Side-chain substitutions in a nanobody directed against a Bacillaceae FeS cluster biogenesis protein

The starting design was a 120-residue nanobody that sat with its CDR3 hydrogen-bonded to strands of its target, an FeS cluster biogenesis domain-containing protein from Bacillaceae. All structures and effects on binding were computed rather than measured.

Target sequence, possibly a single domain: MLSITDAAKTELQKRLNKSETKKFIRLQLRFSCWVKLKLTLDESIHPNDEEIIIDGLHFIIDKTQLHYFNNNQIDYVPDQTGFMEFVAEAV

Starting nanobody: QVQLVESGGGMVQPGGSLRLSCAASGFTFSDFFMSWVRRAPGKGPEWVSVITRTGDGTSYADSVEGRFTISRDNAKNTLYLQMNSLKPEDTALYYCARLWITESPFRAYWGQGTQVTVSS

Folding the sequences together gives this model.
């Protein structure tokens, strides 16, 4: 259902290894008149979170947003200027 | 090739209504969040509204909430903006935009726009 690419997995593992306390990957969509992916590391699961384990990585998503990530893949790719960023795309 | 073609603009009196349409082609329309963006004379772009892939979630700029309604018909590859209670400050070129869901700004693809003019 939710998946990640090898590029995203590698970068997420790197970021998790730098932290002593943060072991969860929080996925959130932020929207107003537009929508952005917010991907952060977190040390705790909140009561309304759903946990999804993919390739040993522990993702957490607020249950009200879970359906936005159905059949999506998280990738780590360059933007138009070459700066690396996470994206979520339907597959 | 990706195309977004806006239509339905025109001149209308204050208090009037218009319905904008955006015909999408060259991509799988239902895979994308879509948005309306407007550009008033002498101003930069202003995001007006966004809609989820299936239409189950919408959001609006404060300036249009309660007056405008974004919708989509995925079977017809068409995005809509119903604009009611129009005001002179709504005068702008309105663009349909295809959004990528990314951490940083900003991949959107947008069309050429349709002009909306609200004046007495």
């Amino acid at each position: 259902m939710l998946s990640i690419t090898d590029a995203a997995k590698t970068e997420l593992q790197k970021r998790l290894n730098k932290s002593e306390t943060k072991k969860f990957i929080r996925l959130q969509l932020r929207f107003s008149c537009w929508v952005k992916l917010k991907l952060t590391l977190d040390e705790s699961i909140h009561p309304n979170d759903e946990e999804i384990i993919i390739d040993g990585l522990h993702f957490i998503i607020d249950k009200t947003q879970l359906h936005y990530f159905n059949n999506n893949q998280i990738d780590y790719v360059p933007d138009q200027t070459g700066f690396m960023e996470f994206v979520a795309e339907a597959v | 090739q990706v195309q977004l073609v806006e239509s339905g603009g025109g001149m209308v009196q204050p208090g009037g209504s218009l319905r904008l349409s955006c015909a999408a082609s060259g991509f799988t329309f239902s895979d994308f969040f879509m948005s309306w963006v407007r550009r008033a004379p002498g101003k930069g772009p202003e995001w007006v509204s966004v809609i989820t892939r299936t239409g189950d979630g919408t959001s609006y700029a404060d300036s249009v909430e309660g007056r405008f309604t974004i919708s989509r018909d995925n079977a017809k590859n068409t995005l809509y903006l119903q604009m009611n209670s129009l005001k002179p400050e709504d005068t702008a070129l309105y663009y349909c935009a295809r959004l990528w869901i990314t951490e940083s700004p900003f991949r959107a693809y947008w069309g050429q726009g349709t002009q909306v003019t609200v004046s007495s």

Residues were numbered sequentially along each chain, not by an antibody scheme. In CDR3, Ile101, Thr102 and Glu103 formed backbone-to-backbone hydrogen bonds with target Ala88, Leu37 and Phe86, respectively, while Ser104 bonded to target Glu85 and Phe106 rested against target Trp34. Binder Phe33 and Thr52 met target Tyr68, and binder Val50 and Ser59 lay against target Phe31. Each mutant was compared with the parent sequence, meaning the best design at that point.

In the mutant combining arginine 53 to histidine with isoleucine 101 to aspartate, the predicted hold on the target was far weaker. No reliable pose emerged. In the parent, Arg53 of CDR2 had hydrogen-bonded to target Asn72, and Ile101 had lain among target Val35, Leu37 and Ala88. Burying a carboxylate among these nonpolar side chains was probably costly, although the two substitutions were not separated.

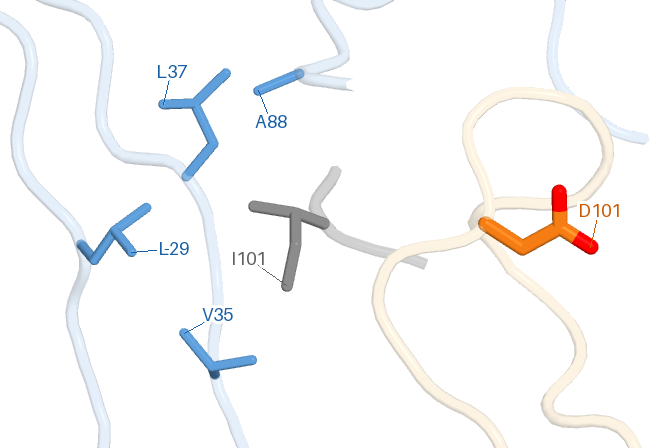
Isoleucine 101 to aspartate, overlaid on the parent pose, with the old side chain gray, the new one orange, and target Leu29, Val35, Leu37 and Ala88 blue. In every panel, a dashed line is a polar contact in that particular model; the text counts only contacts that most of the models share.

Phenylalanine 33 to serine, together with isoleucine 101 to valine, was predicted to render the nanobody far less potent at binding. The complex could not be modelled with confidence. Serine removed the CDR1 ring that had met target Tyr68, and valine shortened the side chain facing target Val35 and Leu37, so lost nonpolar surface at either site may have been responsible.

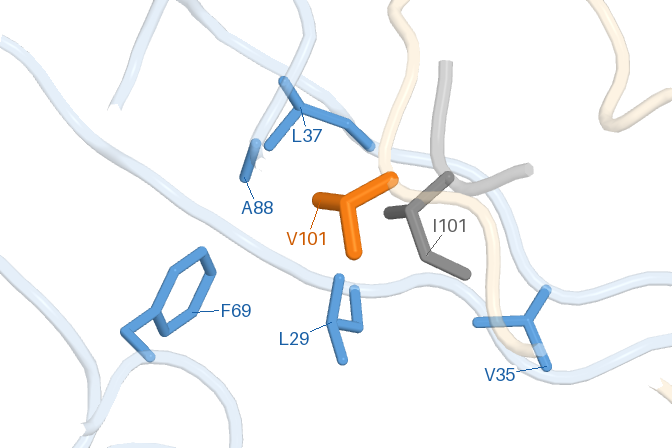
Isoleucine 101 to valine, with target Leu29, Val35, Leu37, Phe69 and Ala88.

Computed binding after serine 35 to tryptophan and arginine 53 to leucine was worse than that of the parent sequence, and the mutant's placement was uncertain. Binder Ser35 had made no steady contact with the target, so a bulky indole there may have disturbed the nanobody itself. Leucine also lacked the polar group with which Arg53 could bond to target Asn72.

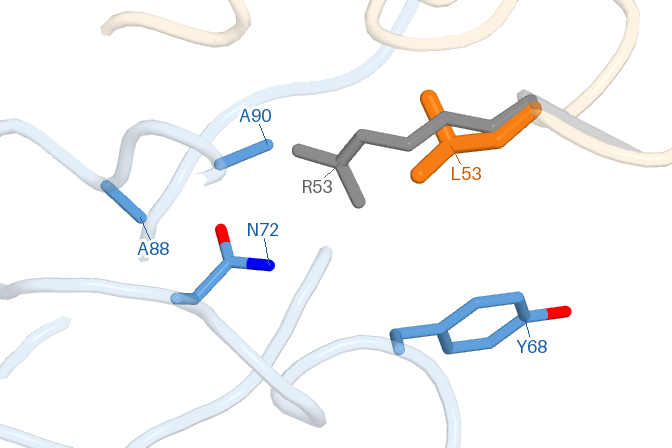
Arginine 53 to leucine, overlaid on the parent pose, with target Tyr68, Asn72, Ala88 and Ala90.

Following isoleucine 101 to leucine, the nanobody was expected to bind about as tightly as the parent sequence. Leucine kept both the packing and the backbone bond with target Ala88, but exchanged target Val35 and Leu37 for Leu29. This hydrophobic patch apparently accepted a differently branched side chain of equal size. Isoleucine was retained.

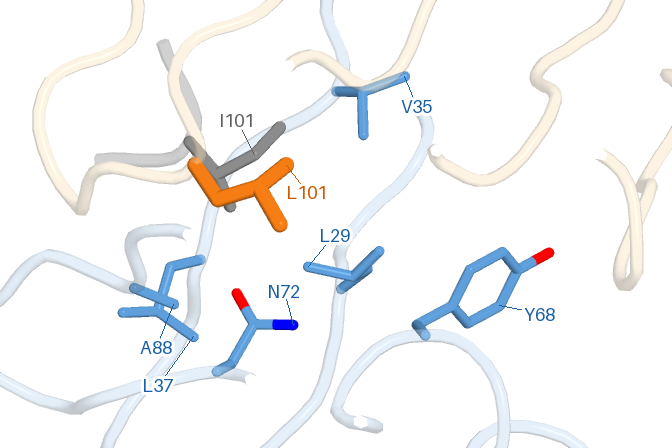
Isoleucine 101 to leucine, with target Leu29, Val35, Leu37 and Ala88.

For threonine 52 to tyrosine with threonine 102 to histidine, the prediction was far worse binding. No dependable arrangement of the two chains was found. Binder Thr52 had touched target Tyr68, while Thr102 had fitted against target Glu85 and Val87 and paired its backbone with Leu37. A ring in place of either compact threonine may have prevented so close an approach.

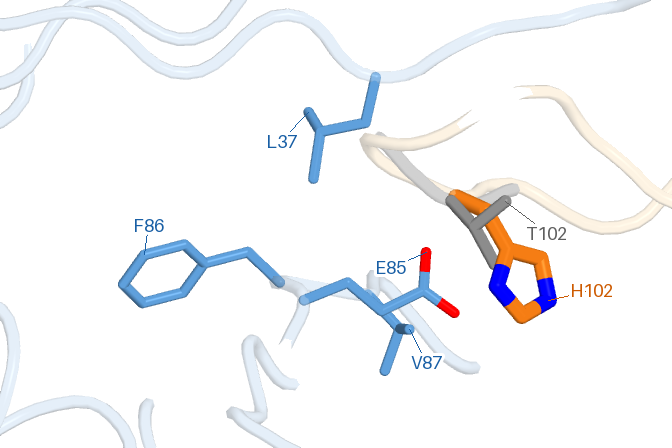
Threonine 102 to histidine, with target Leu37, Glu85, Phe86 and Val87.

In the model, threonine 52 to leucine with glutamate 103 to leucine appeared to leave the nanobody far worse at binding. Its pose was unresolved. Glu103 had packed against target Phe86 and made a further hydrogen bond to that residue's backbone besides their main-chain pairing. A leucine side chain could offer no such bond, though the change beside target Tyr68 may also have contributed.

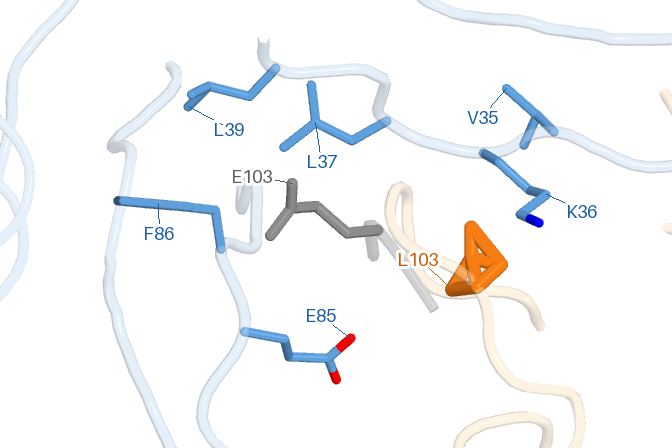
Glutamate 103 to leucine, overlaid on the parent pose, with target Lys36, Leu37, Leu39, Glu85 and Phe86.

In the serine 35 to valine mutant, the modelled hold on the target was weaker. Contacts did not explain this, since the serine had no steady partner on the target and the mutant could not be placed reliably. Both replacements at this position were larger and less polar than serine, which suggested an indirect effect on the nanobody's own packing.

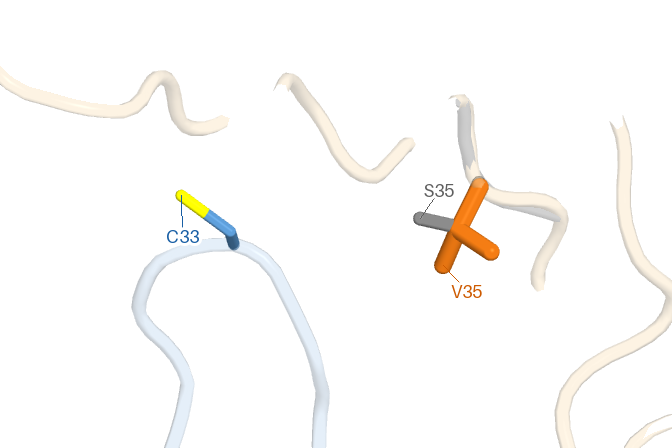
Serine 35 to valine, overlaid on the parent pose, with target Cys33.

Tryptophan 100 to threonine, together with proline 105 to glycine, was predicted to render the nanobody more potent at binding. Neither original CDR3 residue had engaged the target steadily. Thr100 now lay against target Glu89 and hydrogen-bonded to it, while Gly105 only grazed target Trp34, Val35 and Lys36. Binder Phe33 gained contact with target Phe31, and Ile101 with target Lys36. Arg53 traded its bond to target Asn72 for one to the backbone of Asn70, and framework Trp47 lost contact with target Cys33. A small hydroxyl-bearing residue plausibly suited the glutamate, and glycine may have let the loop settle, but neither could be credited alone. Both were carried forward.

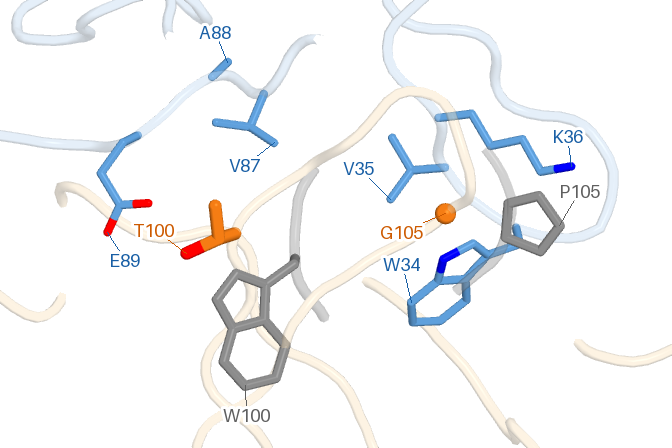
Tryptophan 100 to threonine and proline 105 to glycine, with target Trp34, Val35, Lys36, Val87, Ala88 and Glu89.

Predicted binding after glycine 57 to valine was better than that of the new parent sequence. Glycine had made no stable contact from this CDR2 position, whereas valine reached Phe31 in a target loop. The gain probably came from covering part of that aromatic ring with a small hydrophobic side chain. Val57 joined the parent sequence.

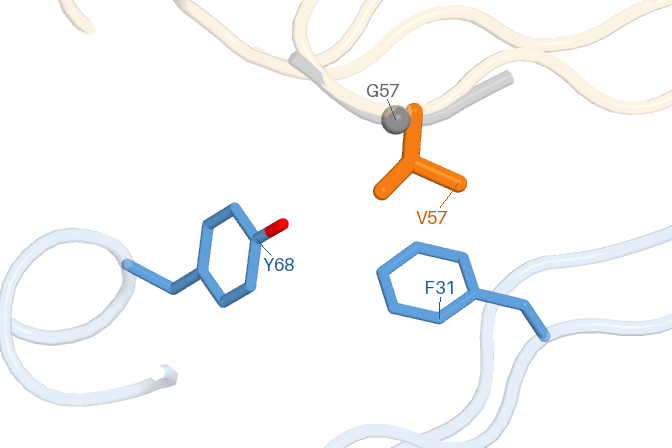
Glycine 57 to valine, with target Phe31 and Tyr68.

Following phenylalanine 33 to isoleucine and glycine 105 to lysine, the nanobody was expected to bind far less tightly. Binder Phe33 had by then nestled among target Leu29, Phe31, Val35 and Tyr68, but isoleucine merely brushed Tyr68. Lys105 scarcely reached target Asp79 and Glu85, despite its complementary charge. Although Ile101 gained target Leu29, binder Asp56 lost its contacts with target His67 and Tyr68, and Ser59 its bond to the backbone of target Ser32, suggesting that CDR2 had loosened.

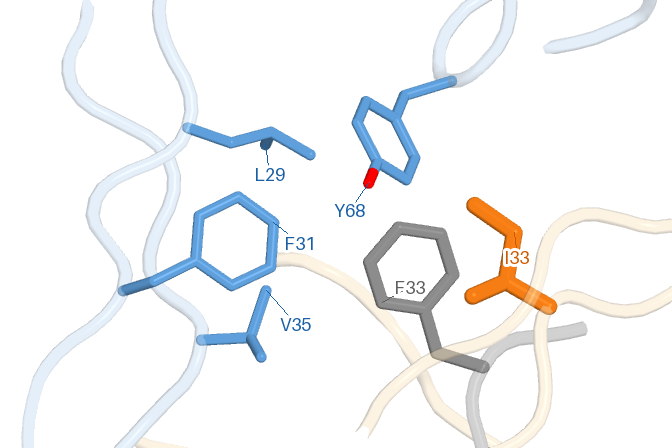
Phenylalanine 33 to isoleucine, with target Leu29, Phe31, Val35 and Tyr68.

For phenylalanine 33 to lysine with serine 59 to aspartate, the computed verdict was far worse binding. No trustworthy complex was obtained. Lysine would have brought a charge into the largely nonpolar cluster around the phenyl ring, and aspartate may have failed to preserve the bond from Ser59 to the backbone of target Ser32.

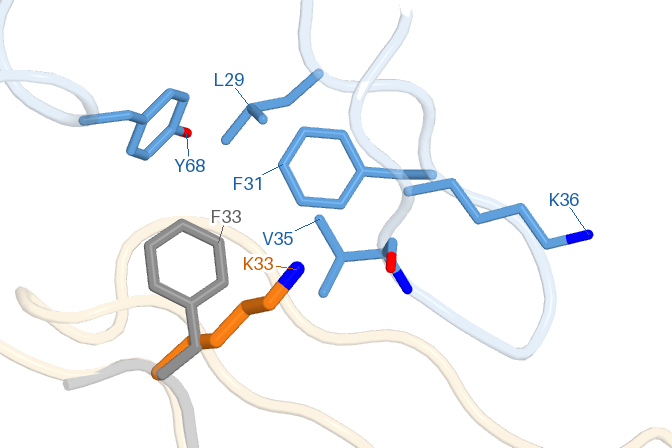
Phenylalanine 33 to lysine, overlaid on the parent pose, with target Leu29, Phe31, Val35, Lys36 and Tyr68.

In the model, phenylalanine 33 to tryptophan with phenylalanine 106 to methionine appeared to leave the nanobody far worse at binding. Trp33 kept the partners of the original ring, and Met106 still met target Trp34. Binder Thr102 gained a hydrogen bond to target Glu85, but Asp56 no longer packed against target Tyr68, and Ser59 lost its bond to target Ser32. These changes hardly accounted for so large a decline. The indole may have displaced CDR2, or methionine may have matched Trp34 less well than an aromatic ring.

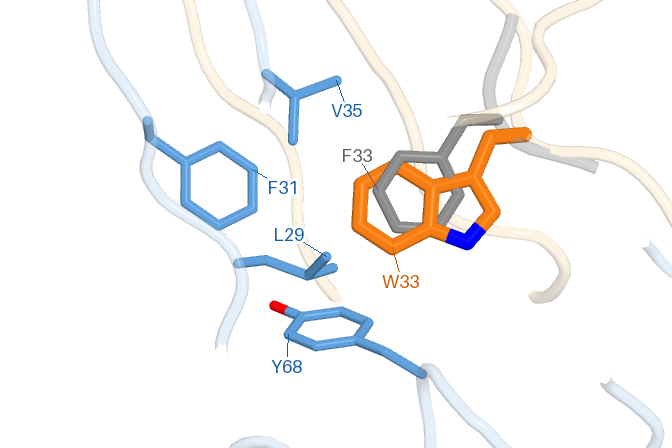
Phenylalanine 33 to tryptophan, with target Leu29, Phe31, Val35 and Tyr68.

In the glutamate 103 to phenylalanine mutant, the predicted hold on the target was far weaker, and no well-defined pose remained. This substitution isolated position 103, as the earlier leucine mutant had not. Both results fitted the inference that glutamate's extra bond to the backbone of target Phe86 mattered, and that hydrophobic bulk could not replace it even beside an aromatic residue.

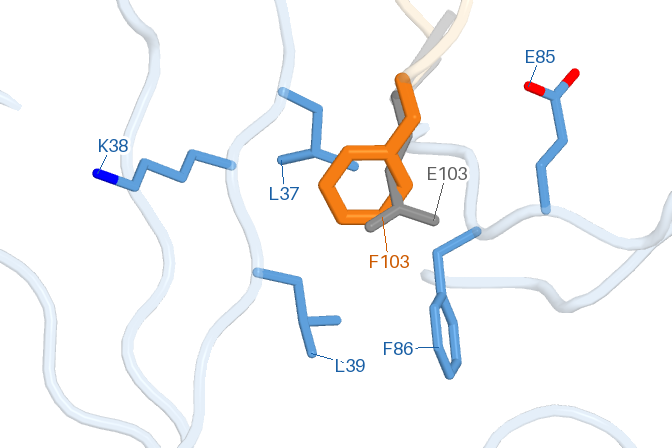
Glutamate 103 to phenylalanine, with target Leu37, Lys38, Leu39, Glu85 and Phe86.

Phenylalanine 33 to isoleucine alone was computed to render the nanobody far less potent at binding. Ile33 kept target Val35 but lost Leu29, Phe31 and Tyr68. Binder Asp56 also ceased to pack against Tyr68, and a new bond from Thr102 to target Glu85 did not compensate. Isoleucine thus sufficed for a large loss without Lys105, probably because its short, branched side chain could not span the cluster.

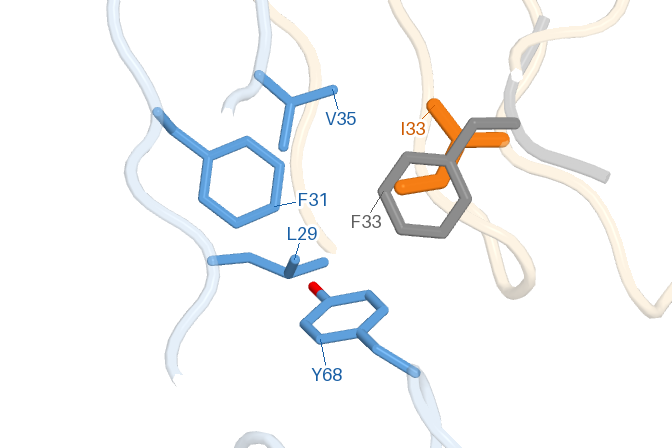
Phenylalanine 33 to isoleucine, shown among target Leu29, Phe31, Val35 and Tyr68.

Modelled binding after phenylalanine 33 to methionine was worse than that of the parent sequence. Methionine retained target Leu29, Phe31 and Val35 but missed Tyr68, while binder Thr102 again bonded to target Glu85. Its longer, flexible chain presumably filled the site better than isoleucine, which would explain the smaller penalty, yet it offered the tyrosine no aromatic partner.

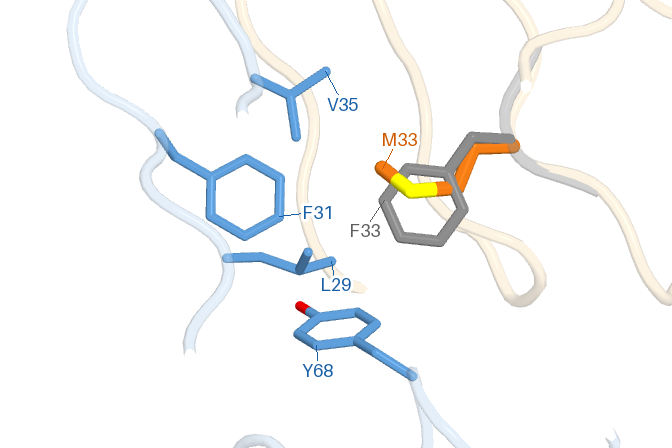
Phenylalanine 33 to methionine, with target Leu29, Phe31, Val35 and Tyr68.

Following arginine 53 to asparagine, the nanobody was expected to bind far more tightly. Arginine had hydrogen-bonded to the backbones of target His67 and Asn70. Asparagine kept the His67 bond and also lay against target Tyr68. Binder Asp31 gained packing and a hydrogen bond with target Asn71, and Thr54 reached target His67, although Ser59 lost its bond to target Ser32. The shorter polar side chain may have allowed CDR1 and CDR2 to draw closer to this helix and its adjoining loop. The substitution was kept.

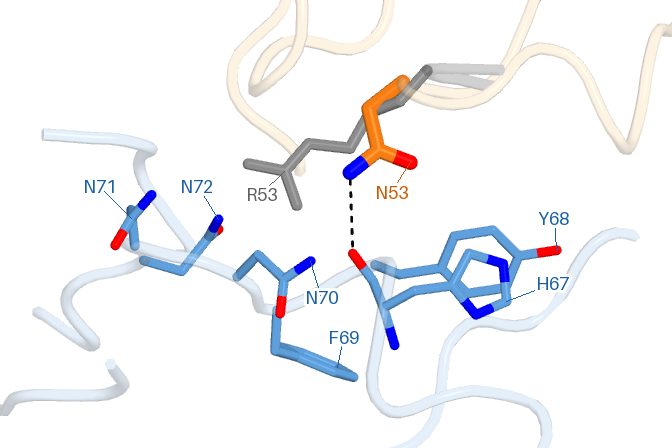
Arginine 53 to asparagine, with target His67, Tyr68, Phe69, Asn70, Asn71 and Asn72.

The best design overall therefore carried Asn53, Val57, Thr100 and Gly105. It was predicted to bind far better than the starting design, through a confidently modelled interface.

Final nanobody: QVQLVESGGGMVQPGGSLRLSCAASGFTFSDFFMSWVRRAPGKGPEWVSVITNTGDVTSYADSVEGRFTISRDNAKNTLYLQMNSLKPEDTALYYCARLTITESGFRAYWGQGTQVTVSS

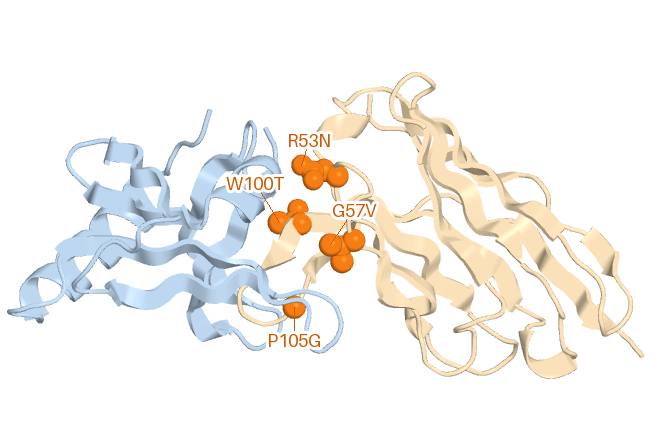
The whole final complex, with the target pale blue, the nanobody pale orange and the side chains that differed from the start as orange spheres.

Taken together, the predictions favored a binder whose residues 101 to 103 paired with the target's strands, with isoleucine or leucine at 101, a compact threonine at 102 and glutamate at 103. They also favored phenylalanine at 33, spanning target Leu29, Phe31, Val35 and Tyr68. Around these anchors, the preferred residues were a short polar asparagine at 53 beside target His67, a small hydrophobic valine at 57 against target Phe31, and threonine at 100 beside target Glu89, tested only jointly with glycine at 105. Single substitutions argued against aliphatic replacements for Phe33, a hydrophobic ring at 103 and valine in place of Ser35. Less certainly, because the evidence came from paired substitutions, the predictions disfavored charge at 33 or 101, larger side chains at 52 or 102, and loss of the aromatic ring at 106.